# Fitting an antibody to ribosomal protein bL25

A glutamate on one loop of the target sat in a cradle formed by the antibody's light chain, held by a salt bridge, hydrogen bonds and a neighboring leucine. The target was large ribosomal subunit protein bL25 from Actinobacillus pleuropneumoniae serotype 3, and the binder was an antibody Fv.

Target sequence: MSFKFEAEVRSAQGKGASRRLRHNGQVPAIIYGGNAEPVSIILDHDKVNNAQAHDAFYNEVLTIVVAGKEEQVKVQAIQRHPTKPKLVHLDFKRA

Starting design: VH: QVQLVQSGAEVKKPGASVKVSCKASGYTFDTSFINWVRQAPRQGLEWMGMISEEIDYTRYAQKFKDRVTMTRDTSTSTVYMELSSLRSEDTAVYYCARYTSDYYSSDRPHYWGQGTLVTVSS VL: DIVMTQTPLSLSVTPGQPASISCRSSESLLLYSIFNLLYWYLHKPGQPPQLLIYLASNRASGVPDRFSGSGSGTDFTLKISRVEAEDVGVYYCMQRLLFPYTFGGGTKVEIK

Predicted structure:
């Protein structure tokens, strides 16, 4: 199964901004590695949460589309809500 | 509010090492990176590398790759830059600077430490 | 490595007059065809560098509106509409597109 996610470049930061995007059904993430600048992004929470239920999500290279440009990545870490079935943050490393 | 406080000035002999600390106070919720930039006398600014405060990610400029090590202590919110095999050309003011990768379109300040003078002389 | 070329090397400016600093990169600084990863810093004597402009054209928090940045791709300009005594220092452009991050050679601004 091949996973592809649409992302936006994140433009706001801080505790309030992170809480607001999660309330709006989004989840913050970071893309890092390779020879390029790390990029903070925003993903659709439910799409990522449904995908992460598959083993392939953790084992395969994923595609993240940022402003129409593809990034090939692997999941490195997931921060999860302590009591709810919600994602808090994801770390992706460029493959 | 974010502050970066660096360790004090150091005088070293050629061949020695120096370890400069950069302690962050105040909180950022987002992933942040501590960058190290130096300026030798009568020279411009030179980027040395960066270390993430949260993720396991370090990047060194090729020029320094074999002599620089950046580490962090999350319990004290402190990052360290160690430069080994010092030469007189390494005499410089060393700055740490913090920013996040989500500043692409935001109006956020970048934070810099006060600088640490390292003098390498015989 | 991306080479950043600044001109002029120095400016001597009468207070209240405009100043303009050019920065040219050896490669395009556009990320995702949208963001110019170009930053302007002011390094005043006795202080750490201070961010003035991020992403080519955005003023950092607390920076007076007399500072403006423009340009795209490889050619960038910092303008000071009315130079004040507090603007004395060395101005640097910096790219953050590819490692290593690189600075221009600097432009020293003085008051005549």
């Amino acid at each position: 199964m091949s996973f592809k996610f649409e992302a936006e470049v994140r433009s706001a930061q801080g505790k309030g901004a992170s809480r607001r995007l999660r309330h709006n059904g989004q989840v913050p993430a970071i893309i890092y590695g390779g020879n390029a600048e790390p990029v903070s992004i925003i993903l659709d929470h439910d799409k990522v949460n449904n995908a992460q239920a598959h083993d392939a999500f953790y084992n395969e290279v994923l595609t993240i589309v940022v402003a129409g440009k593809e990034e090939q990545v692997k999941v490195q870490a997931i921060q999860r809500h302590p009591t709810k079935p919600k994602l808090v943050h994801l770390d992706f490393k460029r493959a | 509010q974010v502050q970066l406080v660096q360790s004090g000035a150091e005088v070293k002999k050629p061949g020695a090492s120096v370890k400069v600390s950069c302690k962050a106070s105040g909180y950022t919720f987002d992933t942040s990176f501590i960058n190290w930039v130096r300026q030798a006398p009568r020279q411009g600014l030179e980027w040395m590398g960066m270390i993430s405060e949260e993720i396991d990610y370090t990047r060194y400029a090729q020029k320094f790759k074999d002599r620089v090590t950046m580490t962090r202590d999350t319990s004290t919110s402190t990052v360290y830059m160690e430069l080994s095999s010092l030469r007189s050309e390494d005499t410089a003011v060393y700055y740490c600077a913090r920013y996040t990768s989500d500043y692409y379109s935001s109006d956020r300040p970048h934070y810099w430490g006060q600088g640490t003078l390292v003098t390498v002389s015989s | 490595d991306i080479v950043m070329t600044q001109t002029p090397l120095s400016l001597s400016v009468t207070p209240g007059q405009p100043a303009s600093i050019s920065c040219r990169s050896s490669e395009s600084l556009l990320l995702y065809s949208i963001f110019n990863l170009l930053y302007w810093y002011l390094h005043k004597p006795g202080q750490p560098p201070q961010l003035l402009i991020y992403l080519a054209s955005n003023r950092a928090s607390g920076v007076p509106d007399r500072f403006s940045g423009s340009g795209s791709g490889t050619d960038f300009t910092l303008k000071i509409s009315r130079v004040e005594a507090e603007d004395v220092g060395v101005y640097y452009c910096m790219q953050r597109l590819l490692f290593p991050y690189t600075f221009g050679g600097g432009t020293k601004v003085e008051i005549k």

That glutamate was E37. Nearby, the heavy-chain loops covered target I30, Y32 and P38 and reached toward target R10. Numbering runs sequentially along each chain rather than following an antibody scheme.

Structures and outcomes were computed, not measured, with each effect drawn from a comparison of predicted interfaces. In each round, a script chose substitutions to make in the current lead, initially the starting design.

## Round 1: Heavy-chain F33Y+D102N

Compared with the starting design, heavy-chain F33Y+D102N produced far looser predicted binding. Heavy-chain F33, in CDR-H1, had rested on target I30 and P38, and D102, in CDR-H3, on target R10 and Q13. The variant could not be placed reliably on the target, so its contacts offered no explanation. The pair was discarded.

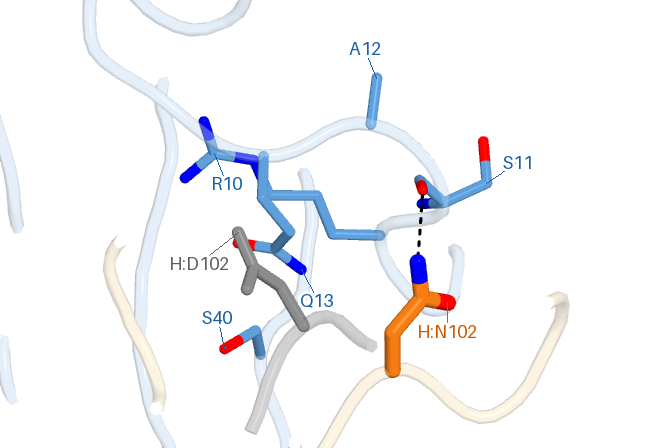
Heavy-chain D102N near target R10, Q13 and S40, with the old side chain gray, the new one orange and target residues blue. Dashes in these pictures mark polar contacts in a single prediction; the text counts only contacts that most of the models share.

## Round 2: Heavy-chain F29D+Y103L

Against the starting design, heavy-chain F29D+Y103L ranked far higher for predicted binding and became the current lead.

In CDR-H1, F29 had lain against target G14 and K15. The aspartate instead formed a salt bridge with target R10 and hydrogen bonds to target S18, including its backbone. In CDR-H3, Y103 had made no lasting contact, whereas leucine settled onto target V9 and V39. Heavy-chain D30 also gained a hydrogen bond to target S40.

Both changes made chemical sense, pairing an acid with an arginine and a hydrophobic side chain with valines, but this round could not divide the credit.

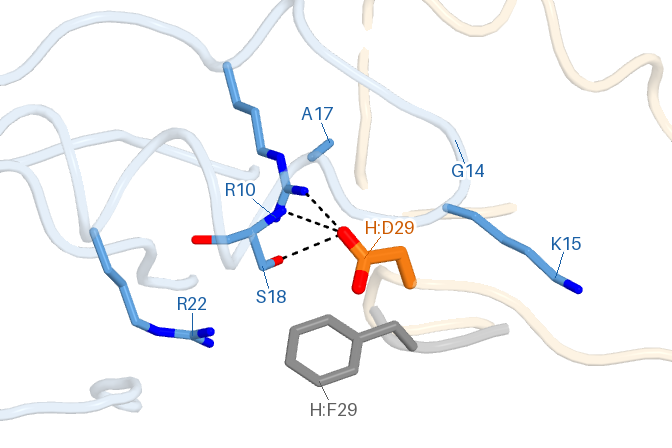
Heavy-chain F29D among target R10, G14, K15 and S18.

## Round 3: Heavy-chain S101P + light-chain S33D

In predicted binding, heavy-chain S101P + light-chain S33D was neither a gain nor a loss. The CDR-H3 proline kept the backbone hydrogen bond with target S40 but lacked serine's side-chain bond. The CDR-L1 aspartate turned a hydrogen bond with target K69 into a salt bridge, while heavy-chain D29 lost its bridge to target R10. These changes may have canceled, and the current lead stayed.

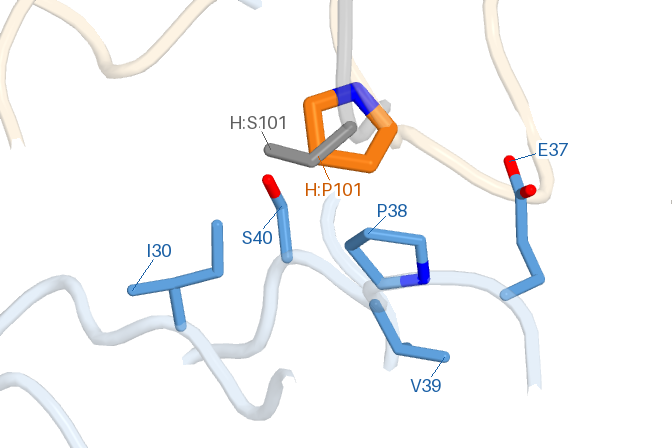
Heavy-chain S101P beside target P38, V39 and S40.

## Round 4: Heavy-chain Y104L + light-chain L31M

The prediction for heavy-chain Y104L + light-chain L31M was improved binding, and both were carried forward. The CDR-H3 leucine covered target V9 and S11, as tyrosine had. In CDR-L1, methionine pressed against target V39, which L31 had only grazed, and heavy-chain S101 also gained contact with that valine. A longer, flexible side chain may have filled this hydrophobic patch better, although neither substitution was tested alone.

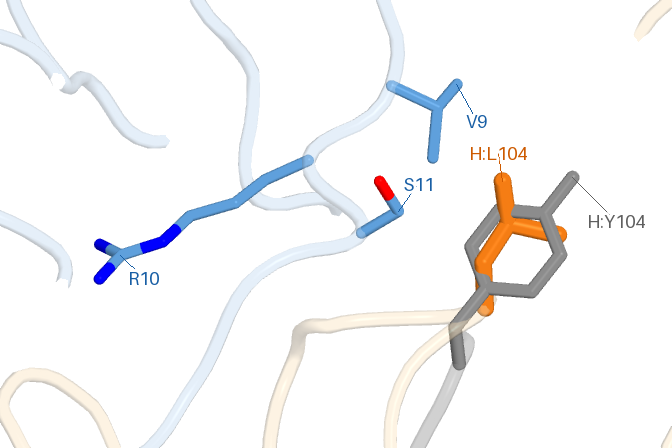
Heavy-chain Y104L beside target V9, R10 and S11.

## Round 5: Heavy-chain S101R + light-chain S33K

With heavy-chain S101R + light-chain S33K, modeled binding was far worse, and neither was kept. The arginine lay against target I30 and P38 but lost serine's hydrogen bonds with target S40, including the backbone pairing. The lysine replaced a hydrogen bond to target K69 with a positive charge close to that positive residue. Lost pairing, charge repulsion or both could explain the drop.

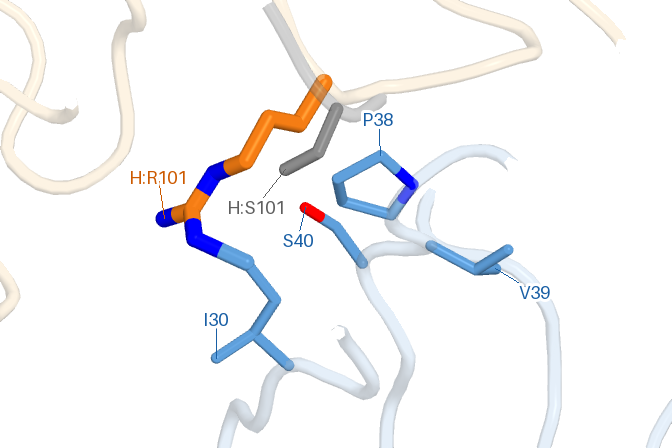
Heavy-chain S101R near target I30, P38 and S40.

## Round 6: Heavy-chain D102N

On its own, heavy-chain D102N produced slightly tighter predicted binding than the current lead and was adopted. Aspartate had hydrogen-bonded to target Q13. Asparagine instead leaned on target R10, bonded to the backbone of target A12 and used its own backbone to reach target S40. Heavy-chain S105 picked up a bond to target Q13.

An amide can donate a hydrogen bond where a carboxylate cannot, which may account for the small gain. Evidently this substitution from round 1 was not harmful in every setting.

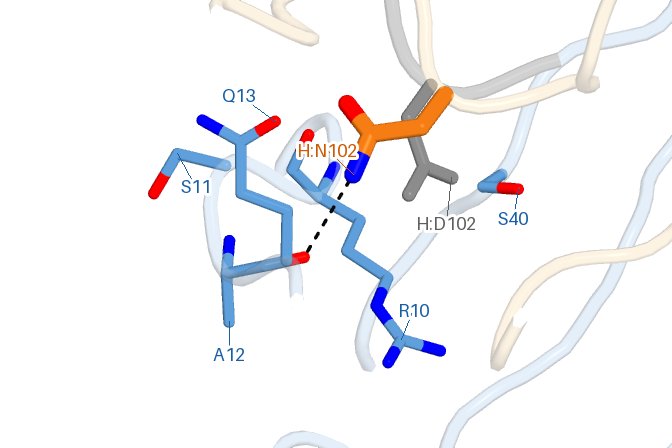
Heavy-chain D102N among target R10, A12, Q13 and S40.

## Round 7: Heavy-chain F33Y+S101A

Heavy-chain F33Y+S101A ranked about level with the current lead for predicted binding and was not adopted. Both positions lost contact with target I30, and alanine gave up the hydroxyl bond to target S40 while retaining the backbone pairing. A new salt bridge from heavy-chain R108 to target E37 may have compensated. This variant contained both round 1 substitutions, suggesting that their earlier cost depended on the surrounding sequence.

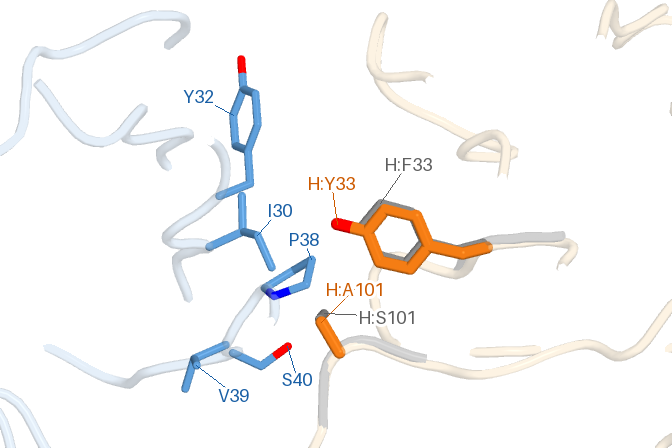
Heavy-chain F33Y+S101A near target I30, P38 and S40.

## Round 8: Heavy-chain D107L

For modeled binding, heavy-chain D107L was no real step in either direction, so the current lead stood. The CDR-H3 aspartate had only brushed target Q13, and leucine found no stable partner. Some neighboring contacts slipped, but the position itself seemed peripheral.

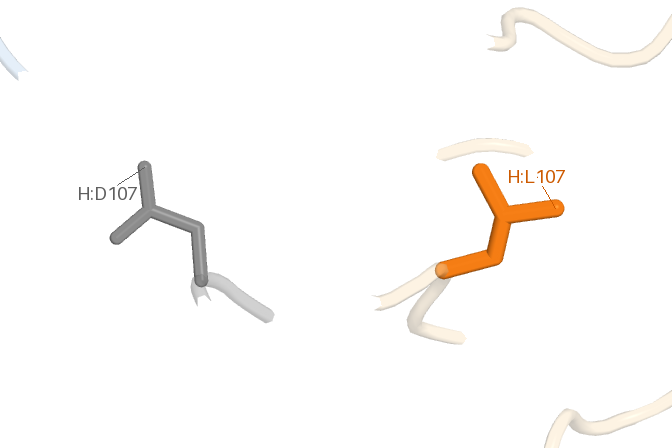
Heavy-chain D107L, with the old binder overlaid on the new pose and no target residue close enough to draw.

## Round 9: Heavy-chain D29T

The model's verdict on heavy-chain D29T was impaired binding, and aspartate stayed. Threonine contacted target G14 and K15, giving up the salt bridge to target R10 and the hydrogen bonds to target S18. Heavy-chain D30 also lost its bond to target S40. This single substitution isolated the position and suggested that a small, neutral polar group could not replace the carboxylate.

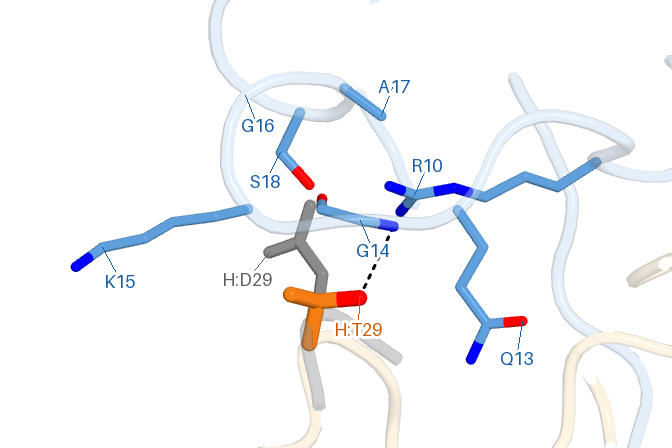
Heavy-chain D29T among target R10, G14, K15 and S18.

## Round 10: Heavy-chain Y57F+R59A

Under heavy-chain Y57F+R59A, predicted binding was essentially unaffected, and the current lead remained. In CDR-H2, phenylalanine covered target Y32 and G33 just as tyrosine had. Alanine lost the arginine's hydrogen bonds to target N35 and the backbone of target G34. Those bonds may have been worth little, as is common when water competes for the same groups.

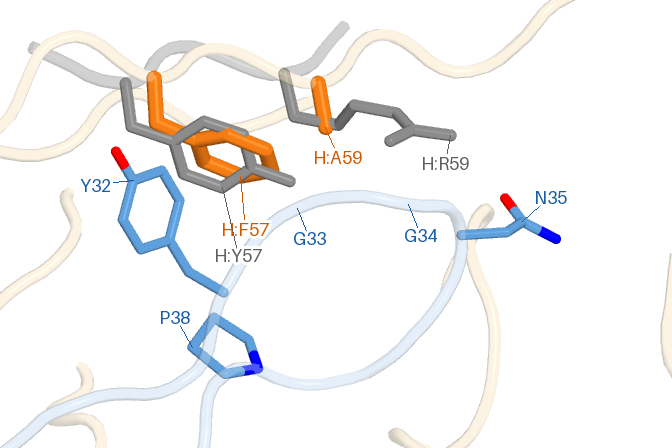
Heavy-chain Y57F+R59A beside target Y32, G33, G34 and N35.

## Round 11: Heavy-chain D29S+L103Y

Relative to the current lead, heavy-chain D29S+L103Y gave looser predicted binding and was dropped. Serine bonded to the backbone of target G14, abandoning target R10 and S18 much as threonine had. Tyrosine retained leucine's contacts with target V9 and V39 and also reached target E37 and the P38 backbone. The missing carboxylate was a plausible cause, though the bulkier ring may have contributed.

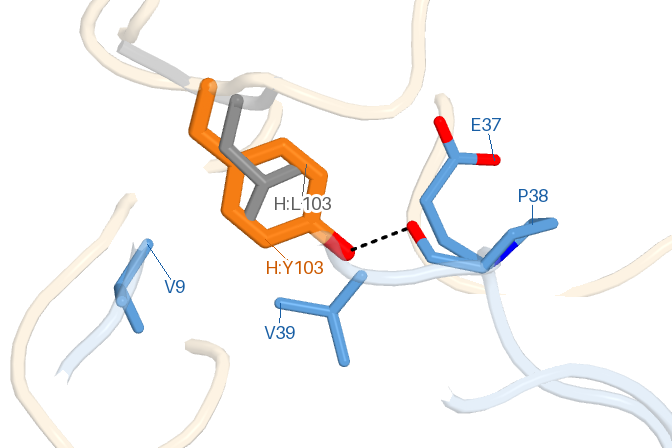
Heavy-chain L103Y near target V9, E37, P38 and V39.

## Round 12: Heavy-chain I55K

Benchmarked against the current lead, heavy-chain I55K ranked about equally for predicted binding and was left behind. This CDR-H2 position exchanged hydrophobic contact with target Y32 for a salt bridge with target D91. Packing against target R10 and I30 thinned elsewhere, perhaps offsetting the new charge pair.

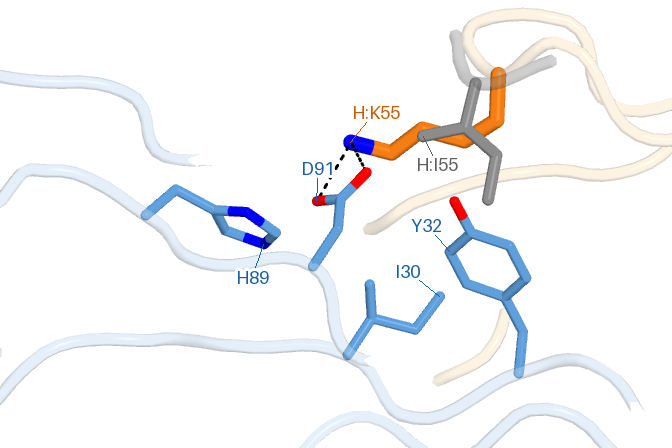
Heavy-chain I55K near target Y32, H89 and D91.

## Round 13: Heavy-chain Y57N+L103Y

In predicted binding, heavy-chain Y57N+L103Y was a large step backward and was rejected. Asparagine still touched target Y32 but no longer G33. Tyrosine at heavy-chain 103 bonded to the backbone of target E37 and P38 while losing leucine's contact with target V9.

As in round 11, heavy-chain D30 lost its packing on target R10 and its bond to target S40. That repetition cast suspicion on L103Y without isolating it.

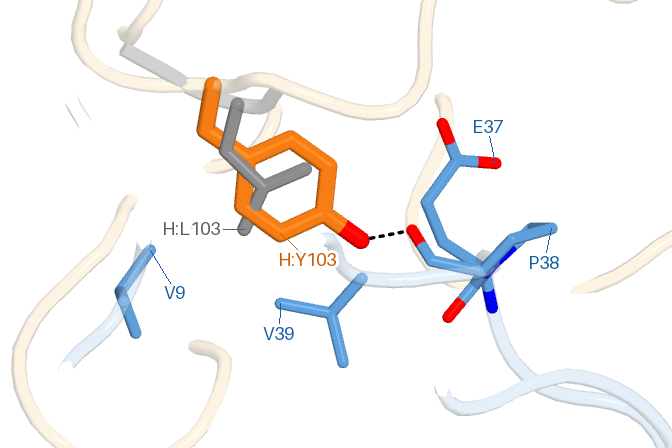
Heavy-chain L103Y alongside target V9, E37, P38 and V39.

## Round 14: Heavy-chain Y57D + light-chain S33G

The computed result for heavy-chain Y57D + light-chain S33G was roughly unaltered binding, leaving the current lead in place. Aspartate kept contact with target Y32 but lost G33, and glycine gave up the hydrogen bond to target K69. Neither the ring nor that bond appeared essential, so ring loss alone was an unlikely explanation for round 13.

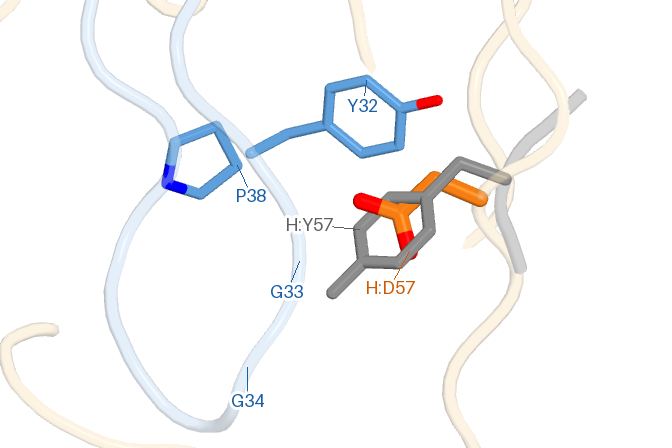
Heavy-chain Y57D beside target Y32, G33 and G34.

## Round 15: Heavy-chain S105Q + light-chain L98T

With heavy-chain S105Q + light-chain L98T, expected binding hardly moved, and neither was retained. Glutamine lost serine's hydrogen bond to target Q13, although the backbone of heavy-chain L104 gained one, possibly compensating. In CDR-L3, threonine gave up leucine's contact with target A36 and only skimmed target N35.

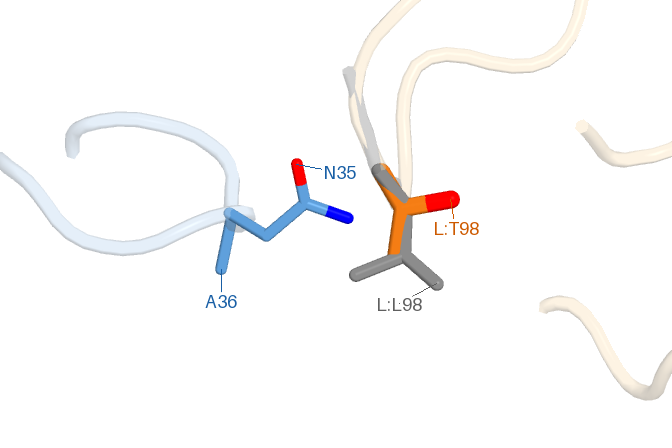
Light-chain L98T beside target N35 and A36.

## Round 16: Light-chain I34M

Light-chain I34M produced predicted binding about equivalent to the current lead's and was not kept. The CDR-L1 methionine rested on target A67, which isoleucine had scarcely reached. Heavy-chain F33 and N102 lost contacts elsewhere, so the extra packing may have been offset, or simply too minor to matter.

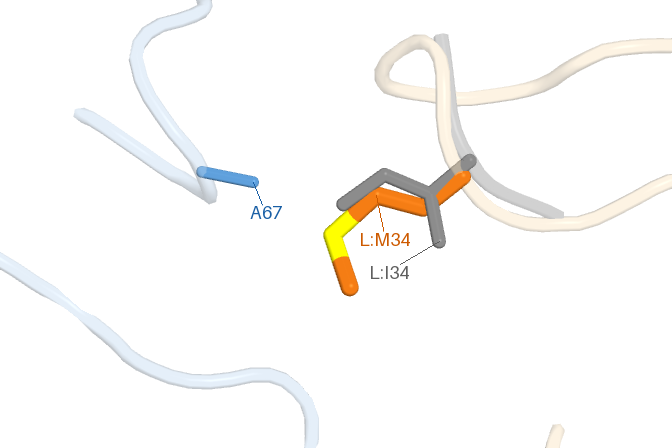
Light-chain I34M beside target A67.

## Round 17: Heavy-chain Y57I+N102G

Set against the current lead, heavy-chain Y57I+N102G ranked lower for predicted binding and was discarded. Isoleucine touched target Y32 but not G33. Glycine lost asparagine's hydrogen bonds to target A12 and S40 and made only glancing contact with target R10. Since losing the ring at heavy-chain 57 had been tolerated in round 14, glycine was a reasonable suspect, though isoleucine's branched shape could also have mattered.

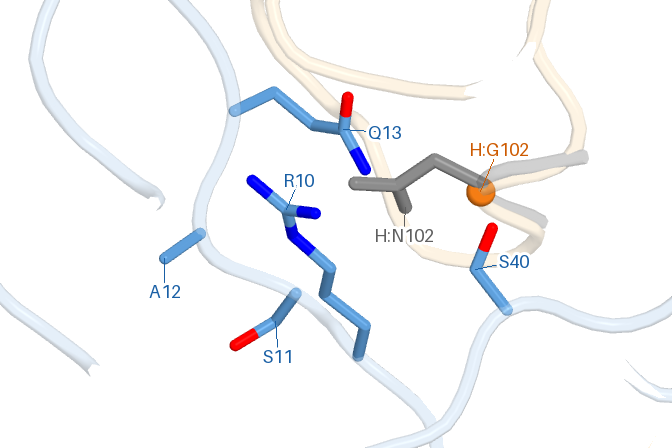
Heavy-chain N102G among target R10, A12, Q13 and S40.

## The resulting design

The best design was the one from round 6, carrying heavy-chain F29D+D102N+Y103L+Y104L and light-chain L31M. Its predicted binding was far better than the starting design's, and its interface was modeled with confidence.

Final design: VH: QVQLVQSGAEVKKPGASVKVSCKASGYTDDTSFINWVRQAPRQGLEWMGMISEEIDYTRYAQKFKDRVTMTRDTSTSTVYMELSSLRSEDTAVYYCARYTSNLLSSDRPHYWGQGTLVTVSS VL: DIVMTQTPLSLSVTPGQPASISCRSSESLLMYSIFNLLYWYLHKPGQPPQLLIYLASNRASGVPDRFSGSGSGTDFTLKISRVEAEDVGVYYCMQRLLFPYTFGGGTKVEIK

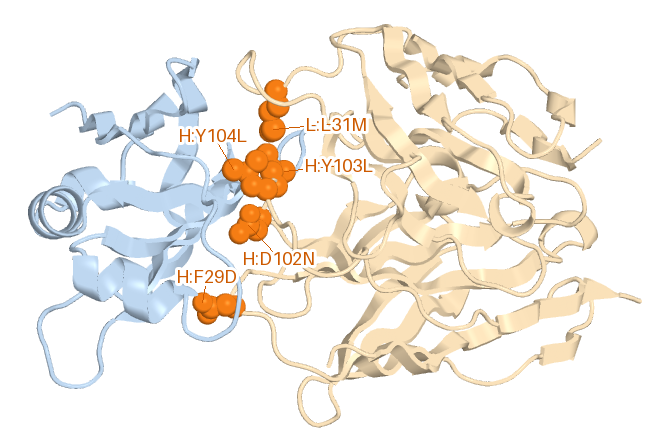
The whole final complex, with the target pale blue, the binder pale orange and side chains that differ from the start shown as orange spheres.

## What this target wants from a binder

The predictions favored acidic side chains facing target R10. Heavy-chain D29 and D30 both formed salt bridges there, and D29 also bonded to target S18. Threonine at heavy-chain 29 did worse alone, as did serine in a pair.

Over target V9 and V39, they favored aliphatic or similarly hydrophobic side chains: leucines at heavy-chain 103 and 104 and methionine at light-chain 31, all introduced in paired substitutions. Heavy-chain 101 suited a compact residue that preserved backbone pairing with target S40, and heavy-chain 102 slightly preferred asparagine to aspartate.

Light-chain L37, R96, L97 and Y101 held target E37 in both the starting and final designs, but were never varied, so their importance remained untested. Changes at heavy-chain 55, 59, 105 and 107 and light-chain 34 and 98 were tolerated without benefit.

The predictions argued most directly against removing the acid at heavy-chain 29. On the weaker evidence of paired substitutions, they also discouraged arginine at heavy-chain 101, glycine at 102, tyrosine at 103, and a positive charge at light-chain 33 beside target K69.